Redesigning a nanobody against ferrous iron transport protein A

The target is ferrous iron transport protein A from the Bacteroidota/Chlorobiota group: MITNPVALSKAAKGSRLVIVEVPEGRARAQLLRLGVTKGELIRCLERLPGGTVVILKHRQEIAIGVGLAAHILVVHAGAEQQGRRS

The starting binder is a nanobody: ELQLVESGGGLVQAGGSLTVSCAASGSPISRLNSGWSRQAPGKERELVAEIAYDGTINYADTVKGRFTISRDNAKNTLYLQMNSLKPEDTAMYYCAAFKRLGNTSIAIIYWGQGTQVTVSG

This is the structural model for those sequences.
């Protein structure tokens, strides 16, 4: 393994992240439409009270509830570079 | 498309009161989790007050007892009534709304442009 994946719910504020895994379920289709899929780059903007994580993708701020964020796996950008484009 | 426009900011003396408004268009505010955040120069944006679609209200400790969030669903408008204002309340105040996607815990966050509140004294 090139880096240790972490849950999005545990990602550092301000960090650039690459998505490793998105859980199965109804949320997956919505995340796909937002470009939040395996291999895509996002930024963690902040965590809100209650554990909701705010990310930045394609100039949109997206709030992801703690339960879902705990099952999205990410790695910090800069530990492994595969290119920045999809 | 949901749009949020704040108004009502201005200069006020310490100890005074001011109400800021956020007019929403494109979606009923009653269906949204919404709230107010503020950003003072040199500081990170902080949540001030929020009101969930079900009416549940939360405040930051720094404003509890002094600020009141409310909404008028008929006017599609969110309000923040600020009493006992302190110089430390000086900030750009932003309205935010969370538009949930389907039956999921994913929401798009929409922000207004902000309204400046300046507390002198």
């Amino acid at each position: 393994m090139i880096t240790n994946p972490v849950a999005l719910s545990k990602a550092a504020k301000g960090s650039r992240l690459v998505i490793v895994e998105v859980p199965e379920g109804r949320a997956r289709a919505q995340l796909l439409r937002l470009g939040v899929t395996k291999g895509e780059l996002i930024r963690c903007l902040e965590r809100l009270p209650g554990g909701t994580v705010v990310i930045l993708k394609h100039r949109q701020e997206i709030a992801i509830g703690v339960g879902l964020a705990a099952h999205i796996l990410v790695v910090h950008a800069g530990a492994e570079q595969q290119g920045r484009r999809s | 498309e949901l749009q949020l426009v704040e108004s009502g900011g201005g200069l006020v003396q310490a100890g005074g009161s001011l109400t800021v408004s956020c007019a929403a268009s494109g979606s009923p505010i009653s269906r949204l989790n919404s709230g107010w955040s503020r950003q003072a120069p040199g500081k990170e944006r902080e949540l001030v007050a929020e009101i969930a679609y079900d009416g549940t209200i939360n405040y930051a400790d720094t404003v509890k007892g002094r600020f009141t969030i409310s909404r008028d669903n008929a006017k599609n408008t969110l309000y923040l009534q600020m009493n006992s204002l302190k110089p430390e309340d000086t900030a750009m105040y932003y309205c935010a709304a969370f538009k949930r996607l389907g039956n999921t815990s994913i929401a798009i966050i929409y922000w207004g442009q902000g309204t400046q509140v300046t507390v002198s004294g």

The site combines target strands, including E61 to I64, with a largely hydrophobic helical patch formed by target A27, Q30, L31, L34 and L68. The nanobody's third binding loop, CDR3, lies along it like an extra strand: binder S105, A107 and I109 make backbone hydrogen bonds with target G65, A63 and E61, respectively. Between them, binder I106 and I108 rest on the helical patch.

Numbering is sequential along each chain and follows no antibody scheme. All structures and binding effects here are computed predictions, not measurements. Each variant is built on and compared with the reference, the best design so far.

1. A107G removes the methyl group from a binder residue whose backbone pairs with target A63. Computed binding goes down sharply. The hydrogen bond survives, but binder L101 and I109 lose packing against target Q30 and E61, so glycine may loosen this version of the loop.

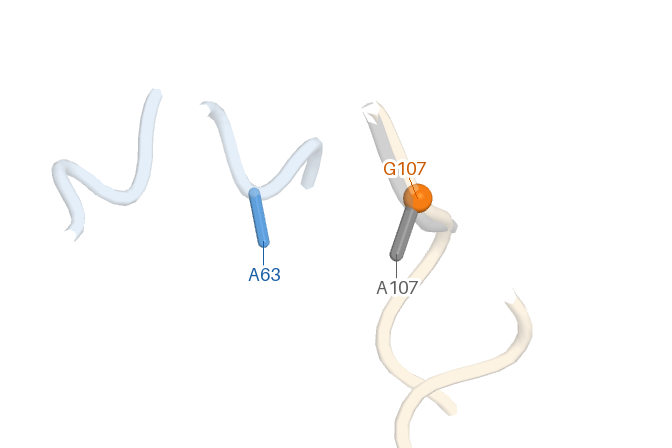
A107G beside target A63, with the old side chain gray, the new one orange and target residues blue. In every panel, a dashed line is a polar contact in that particular model; the text follows the consensus of the predictions, so the two can differ.

2. S105A takes the hydroxyl off the binder residue paired with target G65. The variant is predicted to bind worse. The backbone bond holds, while neighboring binder T104 loses touch with target A27, which may explain the cost.

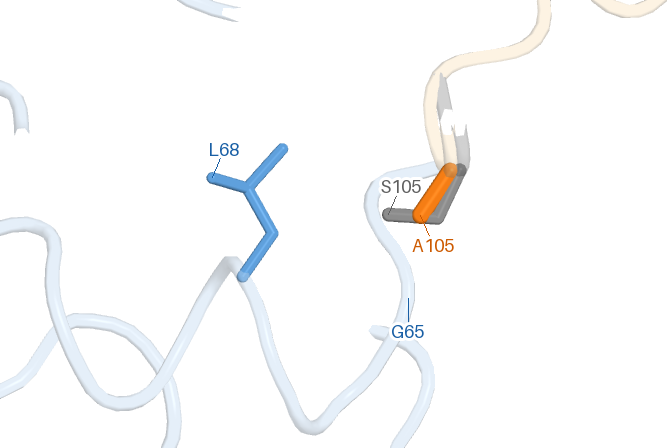
S105A with target G65 and L68.

3. N58Y places an aromatic ring in the binder's CDR2, where asparagine has no steady contact. The substitution is predicted to boost binding and joins the reference. The tyrosine lies against target P49, and this favorable ring-on-proline pairing probably outweighs a lost hydrogen bond between binder N103 and target R26.

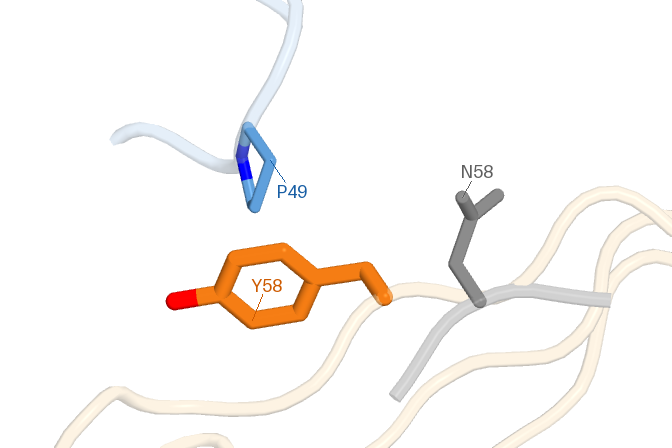
N58Y with target P49.

4. F98R, L101V and S105Y change CDR3 together. Binder F98 touches target L48 and A63, binder L101 meets target Q30 and L34, and the serine pairs with target G65. Computed binding goes down. The tyrosine adds packing against target G65, G67 and L68, but the arginine keeps only target L48 and the valine only target Q30. Lost hydrophobic contact may be responsible, though no single substitution can be blamed.

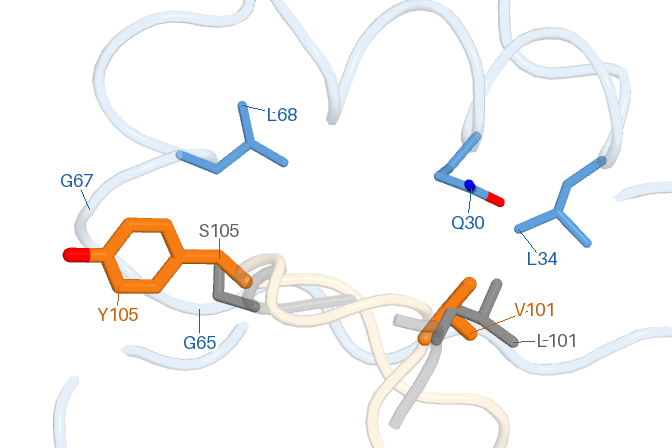
S105Y and L101V with target Q30, L34, G65 and L68.

5. I109R brings a positive charge to a binder position that rests against target V54, E61 and A63. Computed binding goes up, and the arginine is kept. It retains the backbone bond and the packing with target V54 and E61, and adds salt bridges to target E46 and E61. Matching these acids seems worth the losses elsewhere, including binder R45's bridge to target E61.

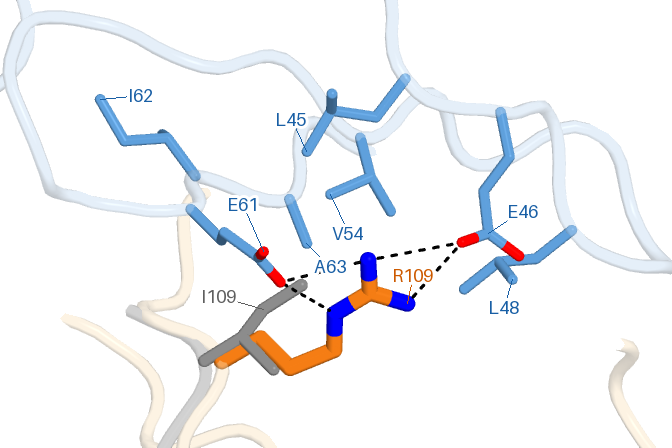
I109R with target E46, V54, E61 and A63.

6. F98I swaps the binder ring touching target L48 and A63 for a smaller, branched side chain. This is predicted to diminish binding. Isoleucine reaches only target A63, and the missing leucine contact plausibly matters in this setting.

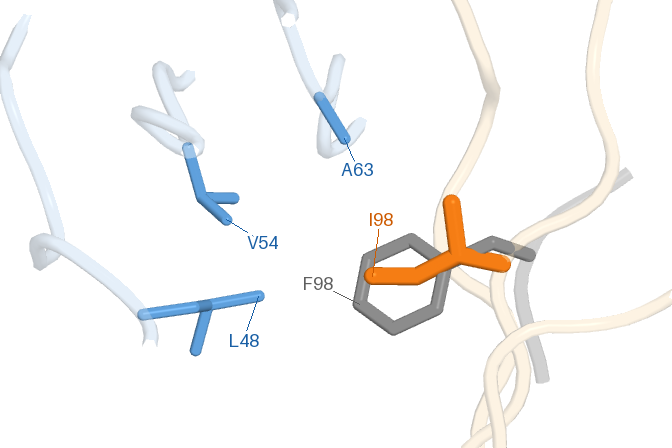
F98I with target L48, V54 and A63.

7. S105V makes the binder residue paired with target G65 hydrophobic. The variant is predicted to bind worse. Valine keeps the backbone bond and adds contact with target G65 and L68, so the contacts do not explain the decline.

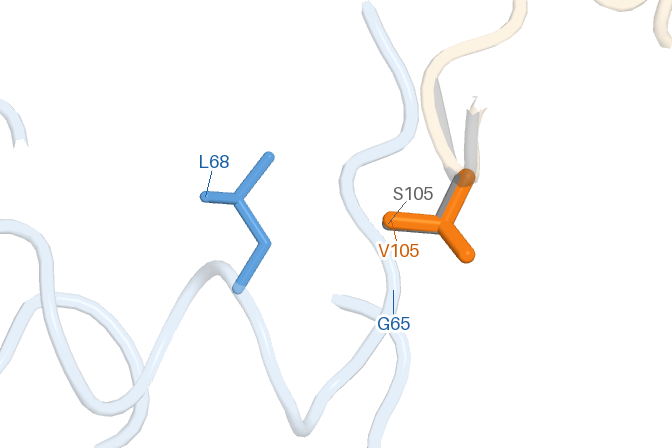
S105V with target G65 and L68.

8. E50F, A107M and R109P replace a CDR2 glutamate that grazes target L48, the alanine paired with target A63, and the arginine bridging target E46 and E61. Together they are predicted to diminish binding. Phenylalanine gains packing with target L48 and P49, and methionine with target A63. Proline, lacking both a charge and a backbone NH, loses the salt bridges and the backbone bond, a likely but unisolated cause.

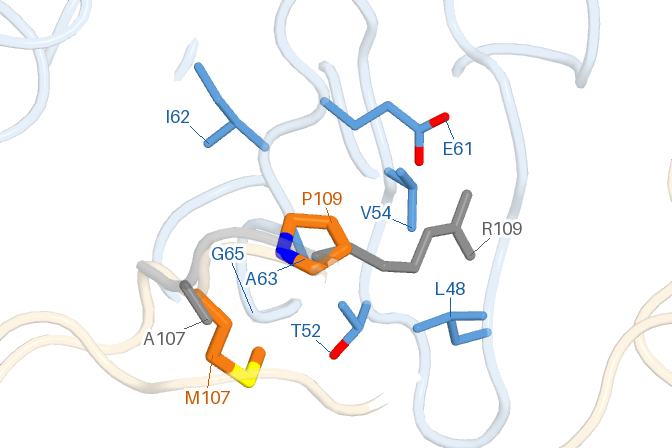
R109P and A107M with target V54, E61, I62 and A63.

9. F98A, S105G and R109V shrink the binder's ring on target L48 and A63, its serine at target G65, and its arginine at the two acids. Computed binding goes down steeply. The backbone bonds persist, but alanine has no steady contact and valine cannot form salt bridges. Both losses may contribute.

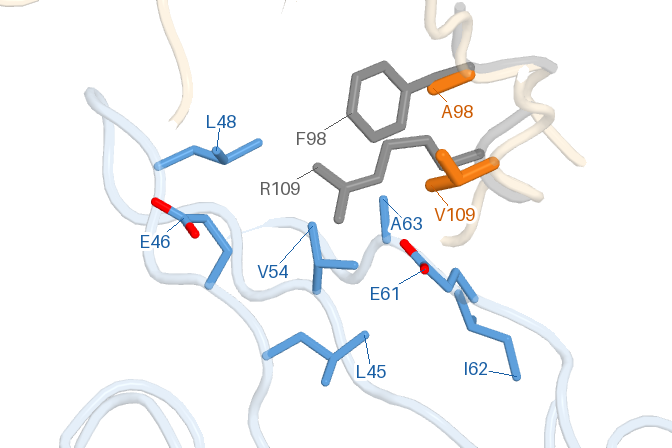
R109V and F98A with target E46, L48, E61 and A63.

10. F98I, S105G and A107G alter the same binder ring and the residues paired with target G65 and A63. The variant is predicted to bind better, and all three substitutions enter the reference. Both glycines keep their backbone bonds, and the new isoleucine touches target A63. Binder L101 trades target L34 for Q30, which binder I106 now also reaches. F98I and A107G each did worse alone and S105G is never isolated, so the combination may let the loop settle differently.

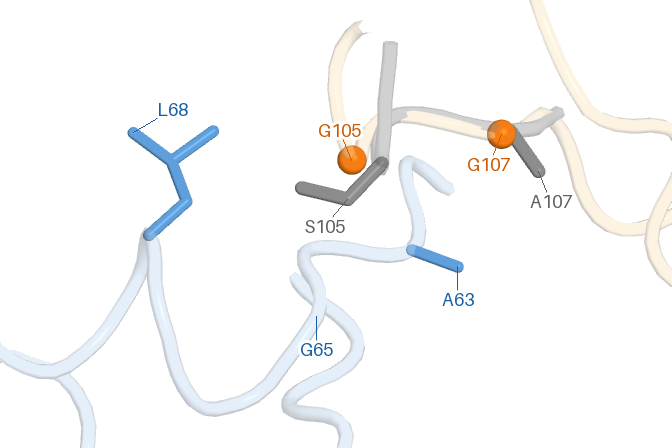
S105G and A107G with target A63, G65 and L68.

11. E50D, I106E and G107R change the binder's glutamate near target L48 and P49, its isoleucine on target A27, Q30, L31 and L68, and its glycine paired with target A63. The result is predicted to bind far worse. The nanobody shifts, and binder L47 and Y58 leave target P49. Binder E106 now touches target L34 and L68 and bonds to the target's G65 backbone, while the arginine lies against target A63. A charge in the hydrophobic patch is one plausible cause, and bulk at binder position 107 another.

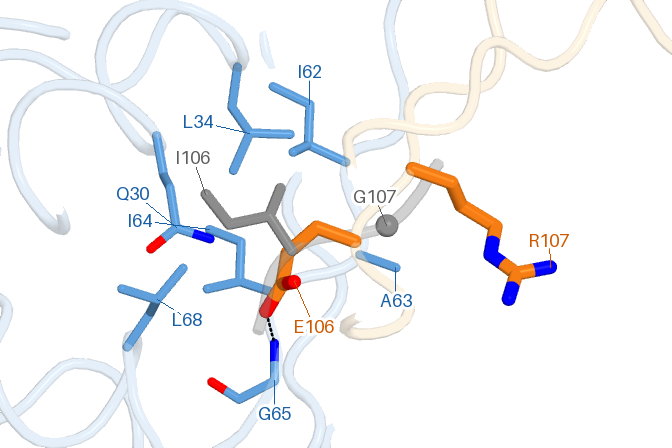
I106E and G107R with target L34, A63, G65 and L68.

12. G107S adds a small polar side chain where the binder's backbone meets target A63. It is predicted to diminish binding greatly. The backbone bond remains, binder I108 gains target I62, and binder R45 loses a salt bridge to target E46. These changes hardly explain so large a drop, and this loop may depend on glycine's flexibility.

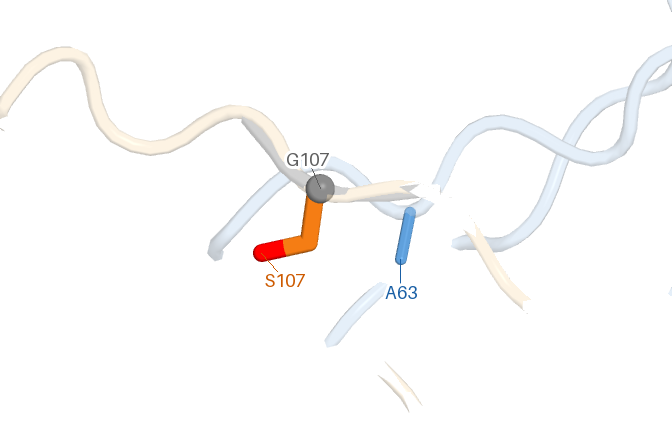
G107S with target A63.

13. E50D alone shortens the binder glutamate that brushes target L48 and P49. Computed binding is essentially unchanged, so the reference stays. Aspartate makes no steady contact, and binder R45 again loses target E46, suggesting that neither interaction counts for much.

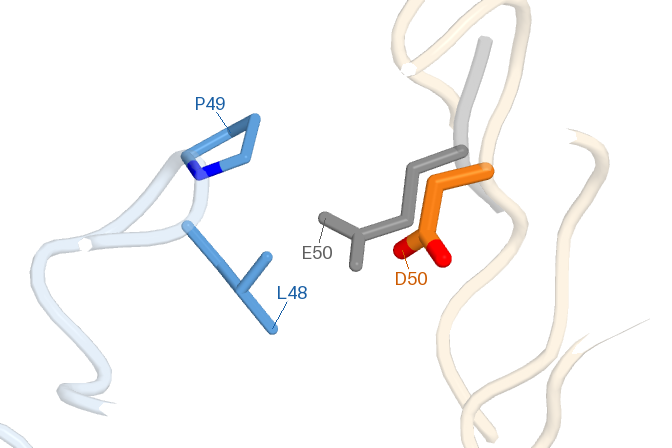
E50D with target L48 and P49.

14. R109H replaces the binder arginine bridging target E46 and E61. Computed binding goes down by a wide margin. Histidine still touches target V54 and hydrogen-bonds to target E61, but forms no salt bridge, probably because it is shorter and mostly uncharged.

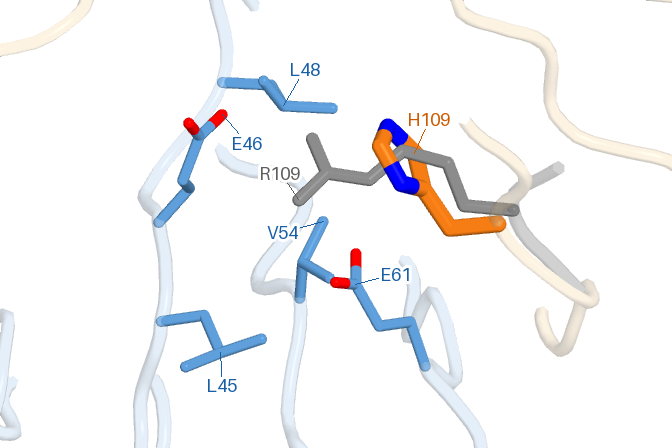
R109H with target E46, V54 and E61.

15. I98A, N103D and R109I change the binder's isoleucine on target A63, a CDR3 asparagine without steady contact, and the bridging arginine. This variant is predicted to bind much worse. Neither alanine nor aspartate engages the target, and the new isoleucine meets target V54, E61 and A63 without salt bridges. The losses at binder positions 98 and 109 may add up.

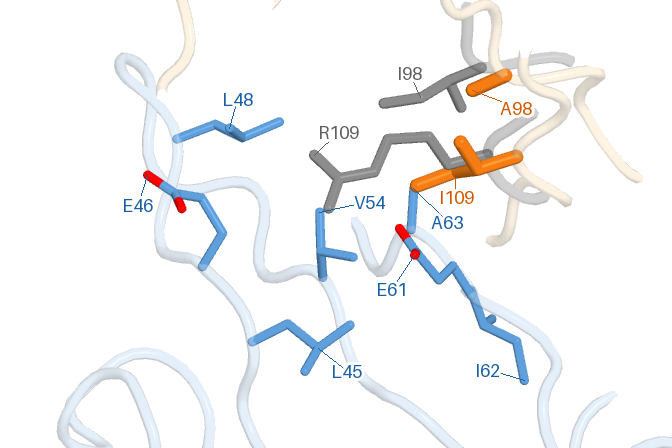
R109I and I98A with target E46, V54, E61 and A63.

16. R109V, now alone, puts a small hydrophobic residue in place of the binder arginine at target E46 and E61. The substitution is predicted to diminish binding. Valine preserves the backbone bond and the packing with target V54 and E61, which points to the missing charge. Binder R45 switches from target E46 to E61, perhaps compensating in part.

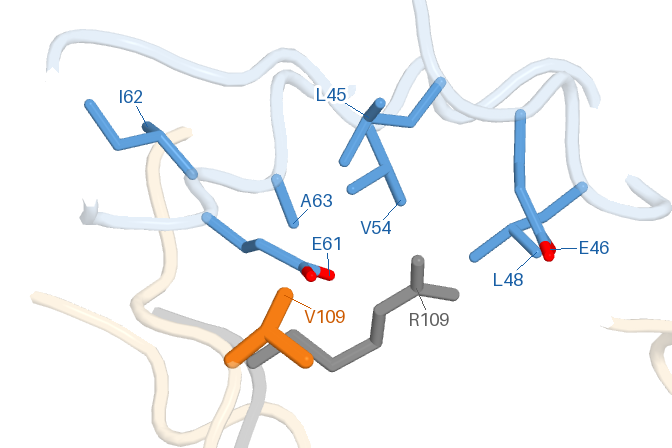
R109V with target E46, V54 and E61.

17. G105V, G107I and R109K replace the binder residues paired with target G65, A63 and E61. Computed binding goes down drastically. The nanobody cannot be placed reliably on the target, so there are no contacts to interpret. Branched side chains may disrupt the loop, and lysine's own effect remains unknown.

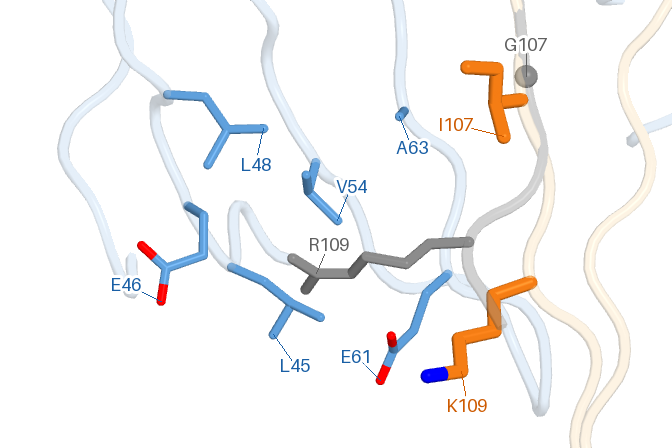
R109K and G107I with target E46, E61 and A63.

The best design carries N58Y, F98I, S105G, A107G and I109R. Its interface is confidently modelled, and it is predicted to bind far better than the start: ELQLVESGGGLVQAGGSLTVSCAASGSPISRLNSGWSRQAPGKERELVAEIAYDGTIYYADTVKGRFTISRDNAKNTLYLQMNSLKPEDTAMYYCAAIKRLGNTGIGIRYWGQGTQVTVSG

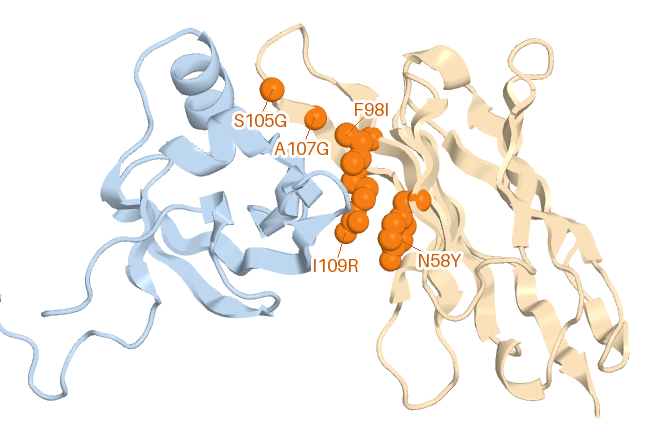
The final complex, with the target pale blue, the binder pale orange and side chains that differ from the start as orange spheres.

Against this target, the predictions favor a CDR3 whose backbone at positions 105, 107 and 109 pairs with target G65, A63 and E61. Hydrophobic binder residues at 101, 106 and 108 cover the helical patch, and one at 98 should be large enough to reach target A63. The clearest individual gains come from arginine at binder 109, spanning target E46 and E61, and tyrosine at binder 58, against target P49.

Glycines at binder 105 and 107 are favored as a set with I98, so the three are best carried together. The predictions argue against enlarging either glycine, even to add contacts, and against histidine or hydrophobic residues at binder 109. Less certainly, since these appear only in combinations, they also disfavor alanine at binder 98 and a negative charge at binder 106.